Q: A lone tryptophan sits on a loop beside the mostly helical site in question. What else should I know about this protein and its binder?

A: The target is a response regulatory domain-containing protein from Chloroflexota, possibly just one domain of it. The binder is a nanobody, and both chains are numbered sequentially. All structures are computed, and every verdict on binding comes from prediction rather than measurement.

Q: Here is the target: MVAWNSSGANKMQNILVISKDEEMLNVWTTFFREKNYQVICEKNPNEGLQTSRLLTPALIIIDLDLSQSEYLEFCRQIRSTTNGSILVLASKNNESDISNYYQVGADELITKPVNPMAVLIKAITRLARQEWITPRKEVVQVHV

And the starting nanobody: EVQLVESGGGLVQAGGSLRLSCVASGITVSKSFMAWYRQPPGNERDWVATIYGQYTDYADSVKGRFTVSRDNAKNTLYLQMNSLEPEDTATYYCWDWFTDIWGQGTLVTVSS

Folding the sequences together gives this model.
């Protein structure tokens, strides 16, 4: 009988937050660290991209003040580094803007200004779906 | 010990209403980050609604028809479902973020 499983108690999922808004950062990091996630905060896009490549985070929250063309290119770059969920906070979103963000790989687009708790609800929803999936690693790996 | 027990499911005609209940023990619903999920037959669980403090959020497919709420005196989470459609047929689960505890679910069947 296989008794081993990938316990949630040993799981260290990485959450990357790329934002200069220290008040929102504090709210999000406090909440996620209470649930034993490893939260990494970066303040600029270049360091955010490097951290994403290194850690392949399960969730990325992007809250930058970039032009739309710069933001779309950054989202495309981030998407290429991870299969995790990408939440983008952006201003001035019309219908074509919204479509463009999803086309470059964003999973959620949240229009600023926004309450940081509303962002948490969407983030936790994405993470909860991943945690609900039953682990089967030992059975797949060992059965050779 | 933490338990979540859903009830209130059943058979209802399209356009009808149901209220689901999730009675909690071992946690305080008013201080909890809780959600409703549903699993349609043969499909994966889908998020329905979330409540934490005064903040709520809903899946697009249920916005304006479903309302999540709680009764702190009864330590109970509710899902009021109005204008039900056959596509709402599913087993409905409540869930607590902090404990990662799920209820056993309650079946809702919406007939055309």

Each round mutates the baseline, the best nanobody so far. Would ordering aspartate in place of Thr50, serine in place of Tyr55, tryptophan in place of Phe98 and lysine in place of Asp100 give me a better binder?

A: No, a far worse one is predicted. In the baseline, Thr50 rests on target Ile121, Tyr55 touches target Met117 and hydrogen-bonds to Asn115, and Phe98 meets target Phe31. The variant has no reliable pose. A charge beside Ile121 could be costly, but four mutations share the blame.

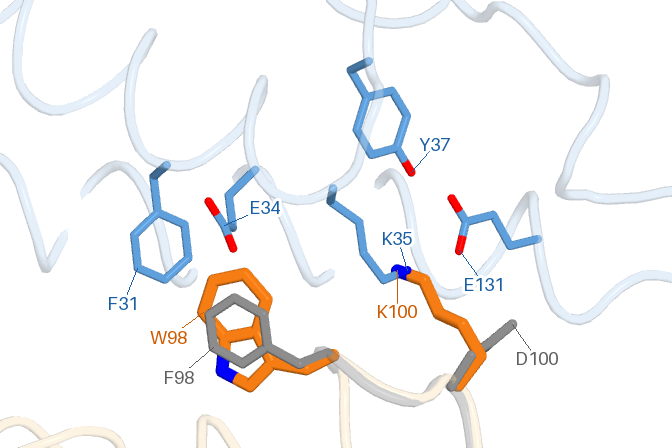
Tryptophan in place of Phe98 and lysine in place of Asp100 near target Phe31, Lys35 and Glu131, with old side chains gray, new ones orange and target residues blue. Here and below, any dashes link polar atoms that lie close in one sampled model; the text goes by what most predictions agree on, which may be fewer bonds.

Q: Would isoleucine in place of Val29, leucine in place of Phe33, phenylalanine in place of Trp97 and tyrosine in place of Thr99 help or hurt?

A: Hurt badly, by prediction. Binder positions 29 and 99 have no steady contacts, but Phe33 covers target Phe31, Ile121 and Ile124, while Trp97 lies against target Lys35, Tyr37 and Ile124. Shrinking both may leave hydrophobic surface uncovered, though the pose is too uncertain to tell.

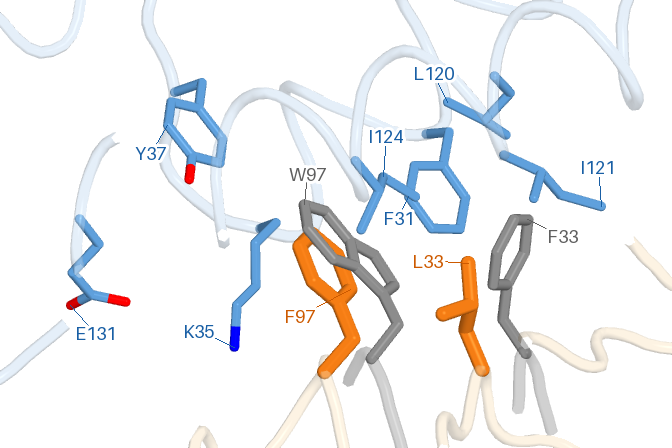
Phenylalanine in place of Trp97 and leucine in place of Phe33, with target Phe31, Tyr37 and Ile124.

Q: Should I worry about valine in place of Tyr52, methionine in place of Trp95, aspartate in place of Phe98 and tryptophan in place of Asp100?

A: Yes, binding is predicted to worsen sharply. Three aromatic contacts are replaced: Tyr52 on target Phe31 and Met117, Trp95 on target Ile124 and Ala128, and Phe98 on target Phe31. No dependable arrangement emerges.

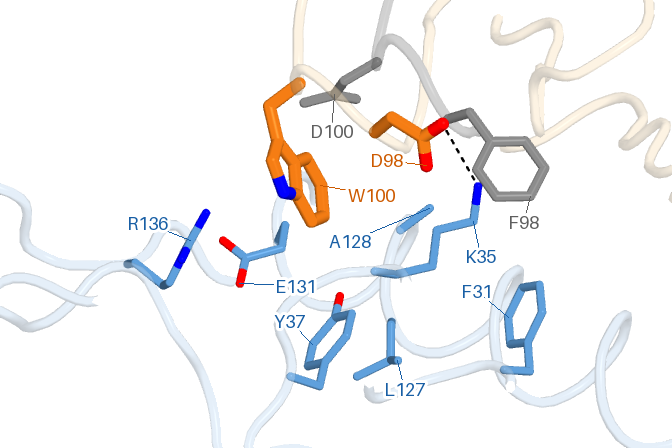
Tryptophan in place of Asp100 and aspartate in place of Phe98, with target Phe31, Lys35 and Glu131.

Q: Does glycine in place of Asp57 reduce affinity?

A: Yes, it reduces predicted affinity. The binder's Asp57, in CDR2, touches target Ile121 and forms a salt bridge with Lys122. Glycine has no side chain for either job, which may be why the pose becomes uncertain.

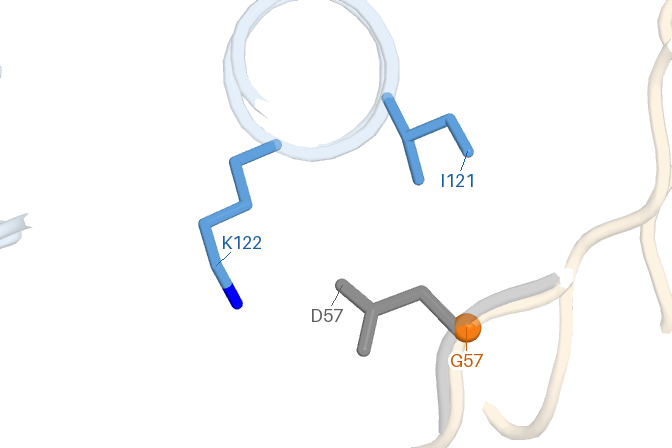
Glycine in place of Asp57, with target Ile121 and Lys122.

Q: Is serine in place of Asp100 a gain, a loss or neutral?

A: A predicted gain, and it becomes the baseline. The aspartate, in CDR3, sits close to the like-charged target Glu131. Serine hydrogen-bonds to target Lys35 instead, so it probably both relieves repulsion and adds a polar contact.

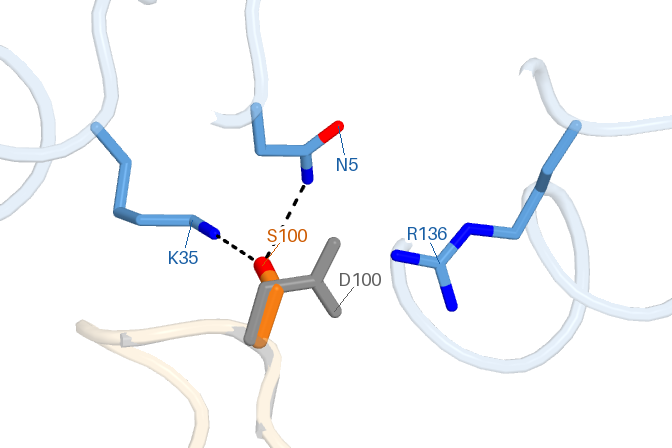
Serine in place of Asp100, with target Asn5, Lys35 and Arg136.

Q: With tyrosine in place of Phe33, leucine in place of Phe98, aspartate in place of Ser100 and aspartate in place of Ile101, how would the binder fare?

A: Likely far worse than the baseline. The set reverses the serine gain, adds another negative charge next door, and alters two rings that touch target Phe31. Repulsion from target Glu131 is plausible, but no trustworthy pose shows it.

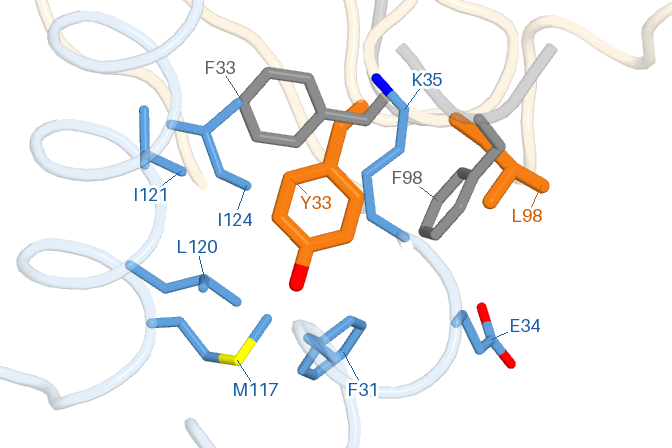
Tyrosine in place of Phe33 and leucine in place of Phe98, with target Phe31, Glu34 and Ile121.

Q: Would ordering methionine in place of Tyr52 get me a better binder?

A: No, it is expected to be far worse. The tyrosine, in CDR2, lies against target Phe31 and Met117, and the variant finds no convincing pose. Among these neighbors, a flexible chain apparently cannot substitute for the ring.

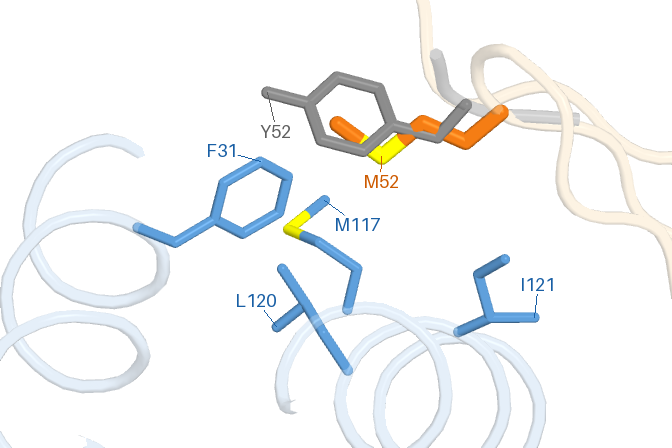
Methionine in place of Tyr52, with target Phe31, Met117, Leu120 and Ile121.

Q: Would valine in place of Phe33, methionine in place of Tyr52, leucine in place of Tyr55 and methionine in place of Phe98 help or hurt?

A: Help, according to the prediction, and all four enter the baseline. Met52 keeps the tyrosine's partners and adds target Leu120 and Ile121. Val33 retains only target Phe31, Leu55 keeps target Met117 but loses the hydrogen bond to Asn115, and Met98 shifts from target Phe31 and Glu34 to Glu34 and Lys35. Elsewhere, binder Trp95 gains target Ile124 and binder Trp97 gains target Phe32, while binder Arg45 loses a backbone hydrogen bond to target Trp132.

Since Met52 fails alone, its value depends on its company. The smaller Val33 may make room for it, but no variant isolates that.

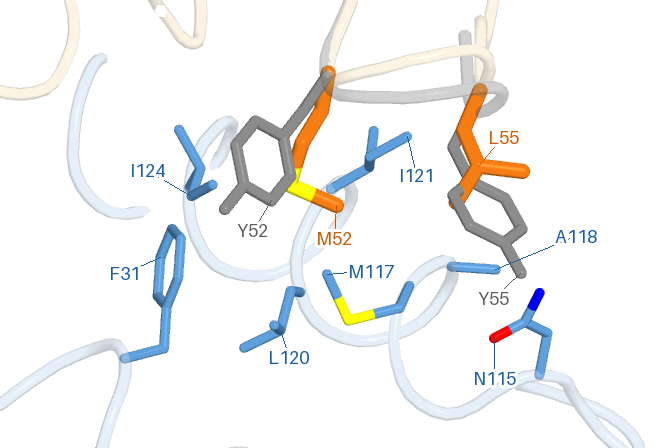
Methionine in place of Tyr52 and leucine in place of Tyr55, with target Phe31, Met117, Leu120 and Ile121.

Q: Should I worry about proline in place of Gly53 and serine in place of Thr99?

A: No, together they should enhance binding, and both are carried forward. Neither position steadily touches the target, before or after. Binder Trp47 gains target Ile121 and binder Leu55 gains target Ala118, while binder Asp57 loses its salt bridge. Proline may stiffen CDR2, but the contacts do not establish a cause.

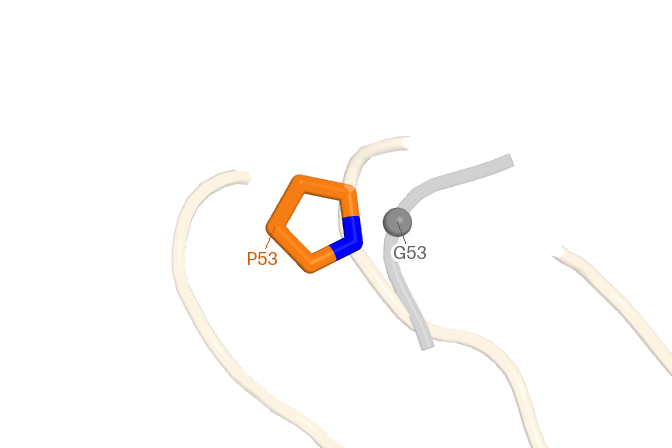
Proline in place of Gly53, with no target residue close enough to draw.

Q: Do asparagine in place of Asp57 and glycine in place of Ser100 reduce affinity?

A: Yes, the predicted drop is large. Asp57 now only touches target Ile121, whereas Ser100 hydrogen-bonds to both target Lys35 and Glu131. The variant has no settled pose. Losing the serine hydroxyl is a reasonable suspect, though it is not tested separately.

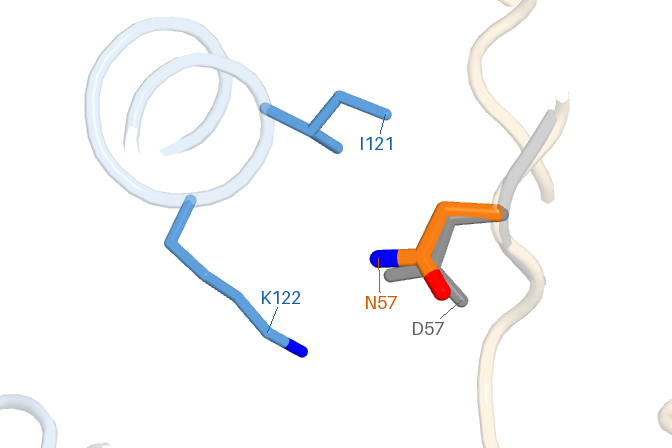
Asparagine in place of Asp57, with target Ile121 and Lys122.

Q: Label methionine in place of Ser100 as a gain, a loss or neutral.

A: A large predicted loss. Methionine still touches target Lys35 and Glu131, but hydrogen-bonds to neither. Binder Trp97 also loses its backbone hydrogen bond to Lys35, binder Trp47 leaves target Ile121, and binder Glu44 loses a salt bridge to target Arg129. Binder Asp57 regains its salt bridge and the binder's own Tyr37 reaches target Ala128, without making up the difference. This charged spot seems to suit a small polar group.

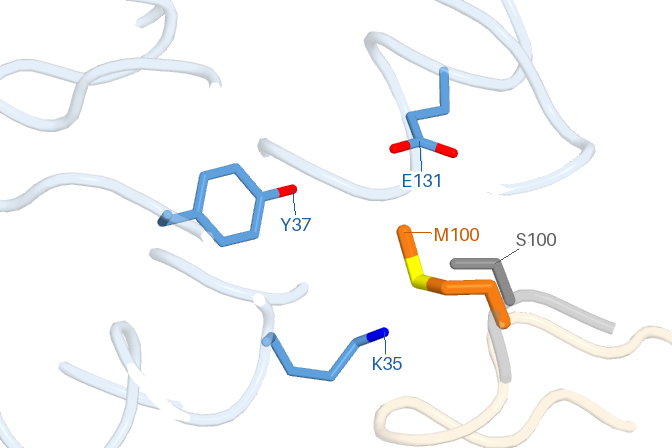
Methionine in place of Ser100, with target Lys35, Tyr37 and Glu131.

Q: How would the binder fare with leucine in place of Met52, glutamine in place of Asp57, phenylalanine in place of Trp95 and tyrosine in place of Trp97?

A: Likely far below the baseline. Trp97 spans target Phe31, Phe32, Lys35, Tyr37, Ile124 and Leu127, and Trp95 covers target Ile124 and Ala128. Smaller rings may not fill that space, and branched leucine may not follow methionine's path, but the modelled pose is unreliable.

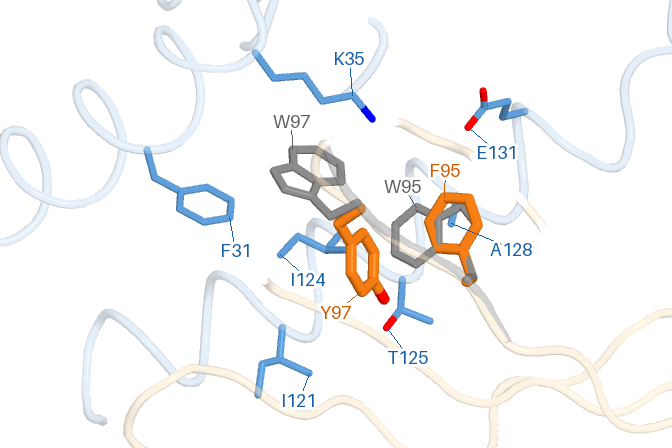
Tyrosine in place of Trp97 and phenylalanine in place of Trp95, with target Phe31, Lys35, Ile124 and Ala128.

Q: Would ordering alanine in place of Leu55, lysine in place of Asp57, alanine in place of Met98 and glycine in place of Ser100 improve my binder?

A: No, the prediction is far worse, with no clear pose. The set trims side chains that meet target Met117, Ala118, Ile121, Glu34 and Lys35, removes the serine hydroxyl, and puts a positive charge near target Lys122. Any of these could contribute.

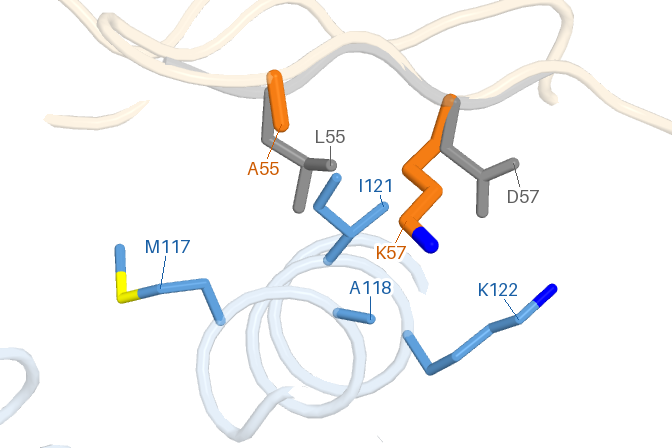
Alanine in place of Leu55 and lysine in place of Asp57, with target Met117, Ala118, Ile121 and Lys122.

Q: On the present baseline, would glycine in place of Asp57 help or hurt?

A: It is predicted to help, and it is kept. The aspartate rests on target Ile121, which glycine only grazes. Earlier, this mutation removed a salt bridge, but that bridge is now already absent. It may therefore just clear an unpaired charge from a hydrophobic surface.

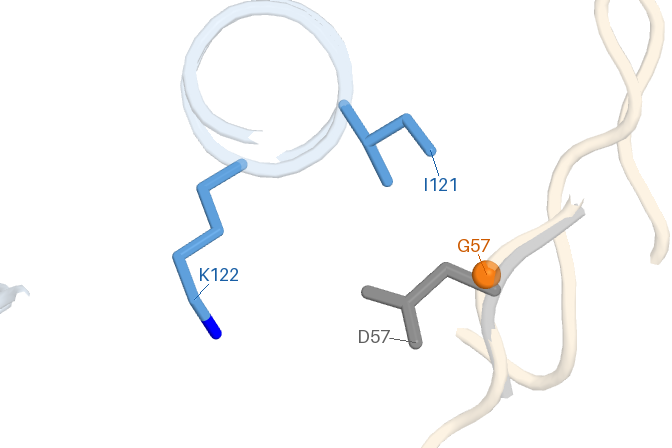
Glycine in place of Asp57, beside target Ile121 and Lys122.

Q: Should I worry about lysine in place of Leu55, serine in place of Thr56, leucine in place of Gly57 and aspartate in place of Ser100?

A: Yes, predicted binding falls steeply. Binder positions 56 and 57 only brush target Ile121. Lysine brings charge to where leucine covers target Met117, Ala118 and Ile121, and aspartate could again repel target Glu131. Without a credible pose, these remain guesses.

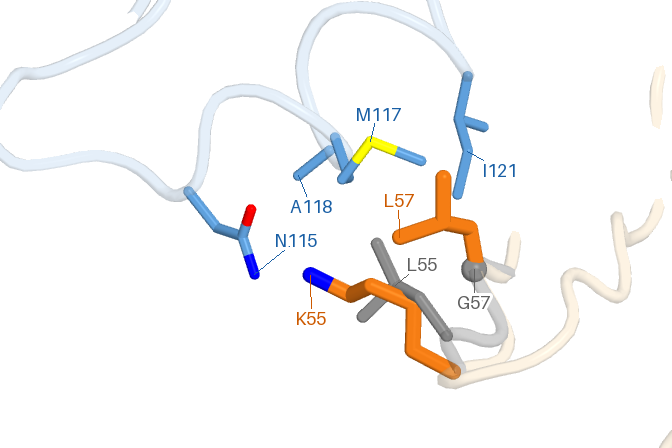
Lysine in place of Leu55 and leucine in place of Gly57, with target Met117, Ala118 and Ile121.

Q: Do leucine in place of Gly57 and asparagine in place of Trp95 lower affinity?

A: Yes, greatly, in the prediction, and the pose is uncertain. Asparagine is small and polar, a poor substitute for tryptophan against target Ile124 and Ala128. Leucine might also crowd target Ile121, and the two effects cannot be separated.

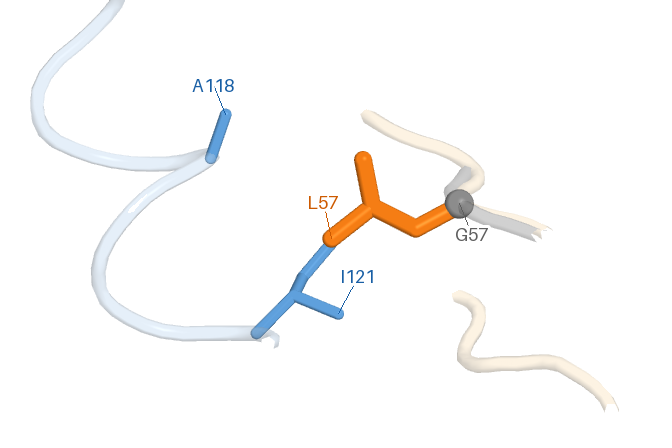
Leucine in place of Gly57, with target Ala118 and Ile121.

Q: Which design comes out best?

A: The one carrying Val33, Met52, Pro53, Leu55, Gly57, Met98, Ser99 and Ser100. It is predicted to bind far better than the start, with a confidently modelled interface.

Its sequence is: EVQLVESGGGLVQAGGSLRLSCVASGITVSKSVMAWYRQPPGNERDWVATIMPQLTGYADSVKGRFTVSRDNAKNTLYLQMNSLEPEDTATYYCWDWMSSIWGQGTLVTVSS

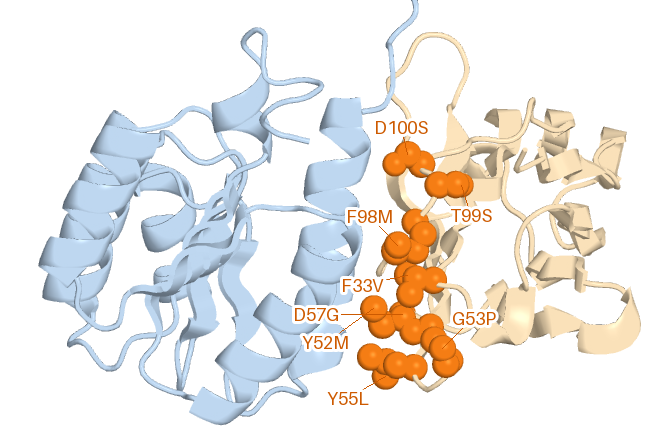
The whole final complex, with the target pale blue, the binder pale orange and side chains that differ from the start as orange spheres.

Q: What does this target want from a binder?

A: The predictions favor hydrophobic coverage of its helices. Binder Trp95 and Trp97 cover the surface around target Ile124, although they are only ever replaced alongside other mutations. Val33, Met52 and Leu55, favored as a set with Met98, give aliphatic contacts from target Phe31 to Met117 and Ile121. In the framework, Trp47 meets target Ile121 and Thr125, while Gln39, Arg45 and Trp102 surround target Trp132.

At binder position 100, the predictions favor a small hydroxyl between target Lys35 and Glu131, and disfavor both aspartate and methionine. At position 57, they favor aspartate while it pairs with target Lys122, and glycine once it does not. They argue against introducing Met52 alone and, less conclusively, against shrinking the CDR3 tryptophans or adding charge over the hydrophobic patch.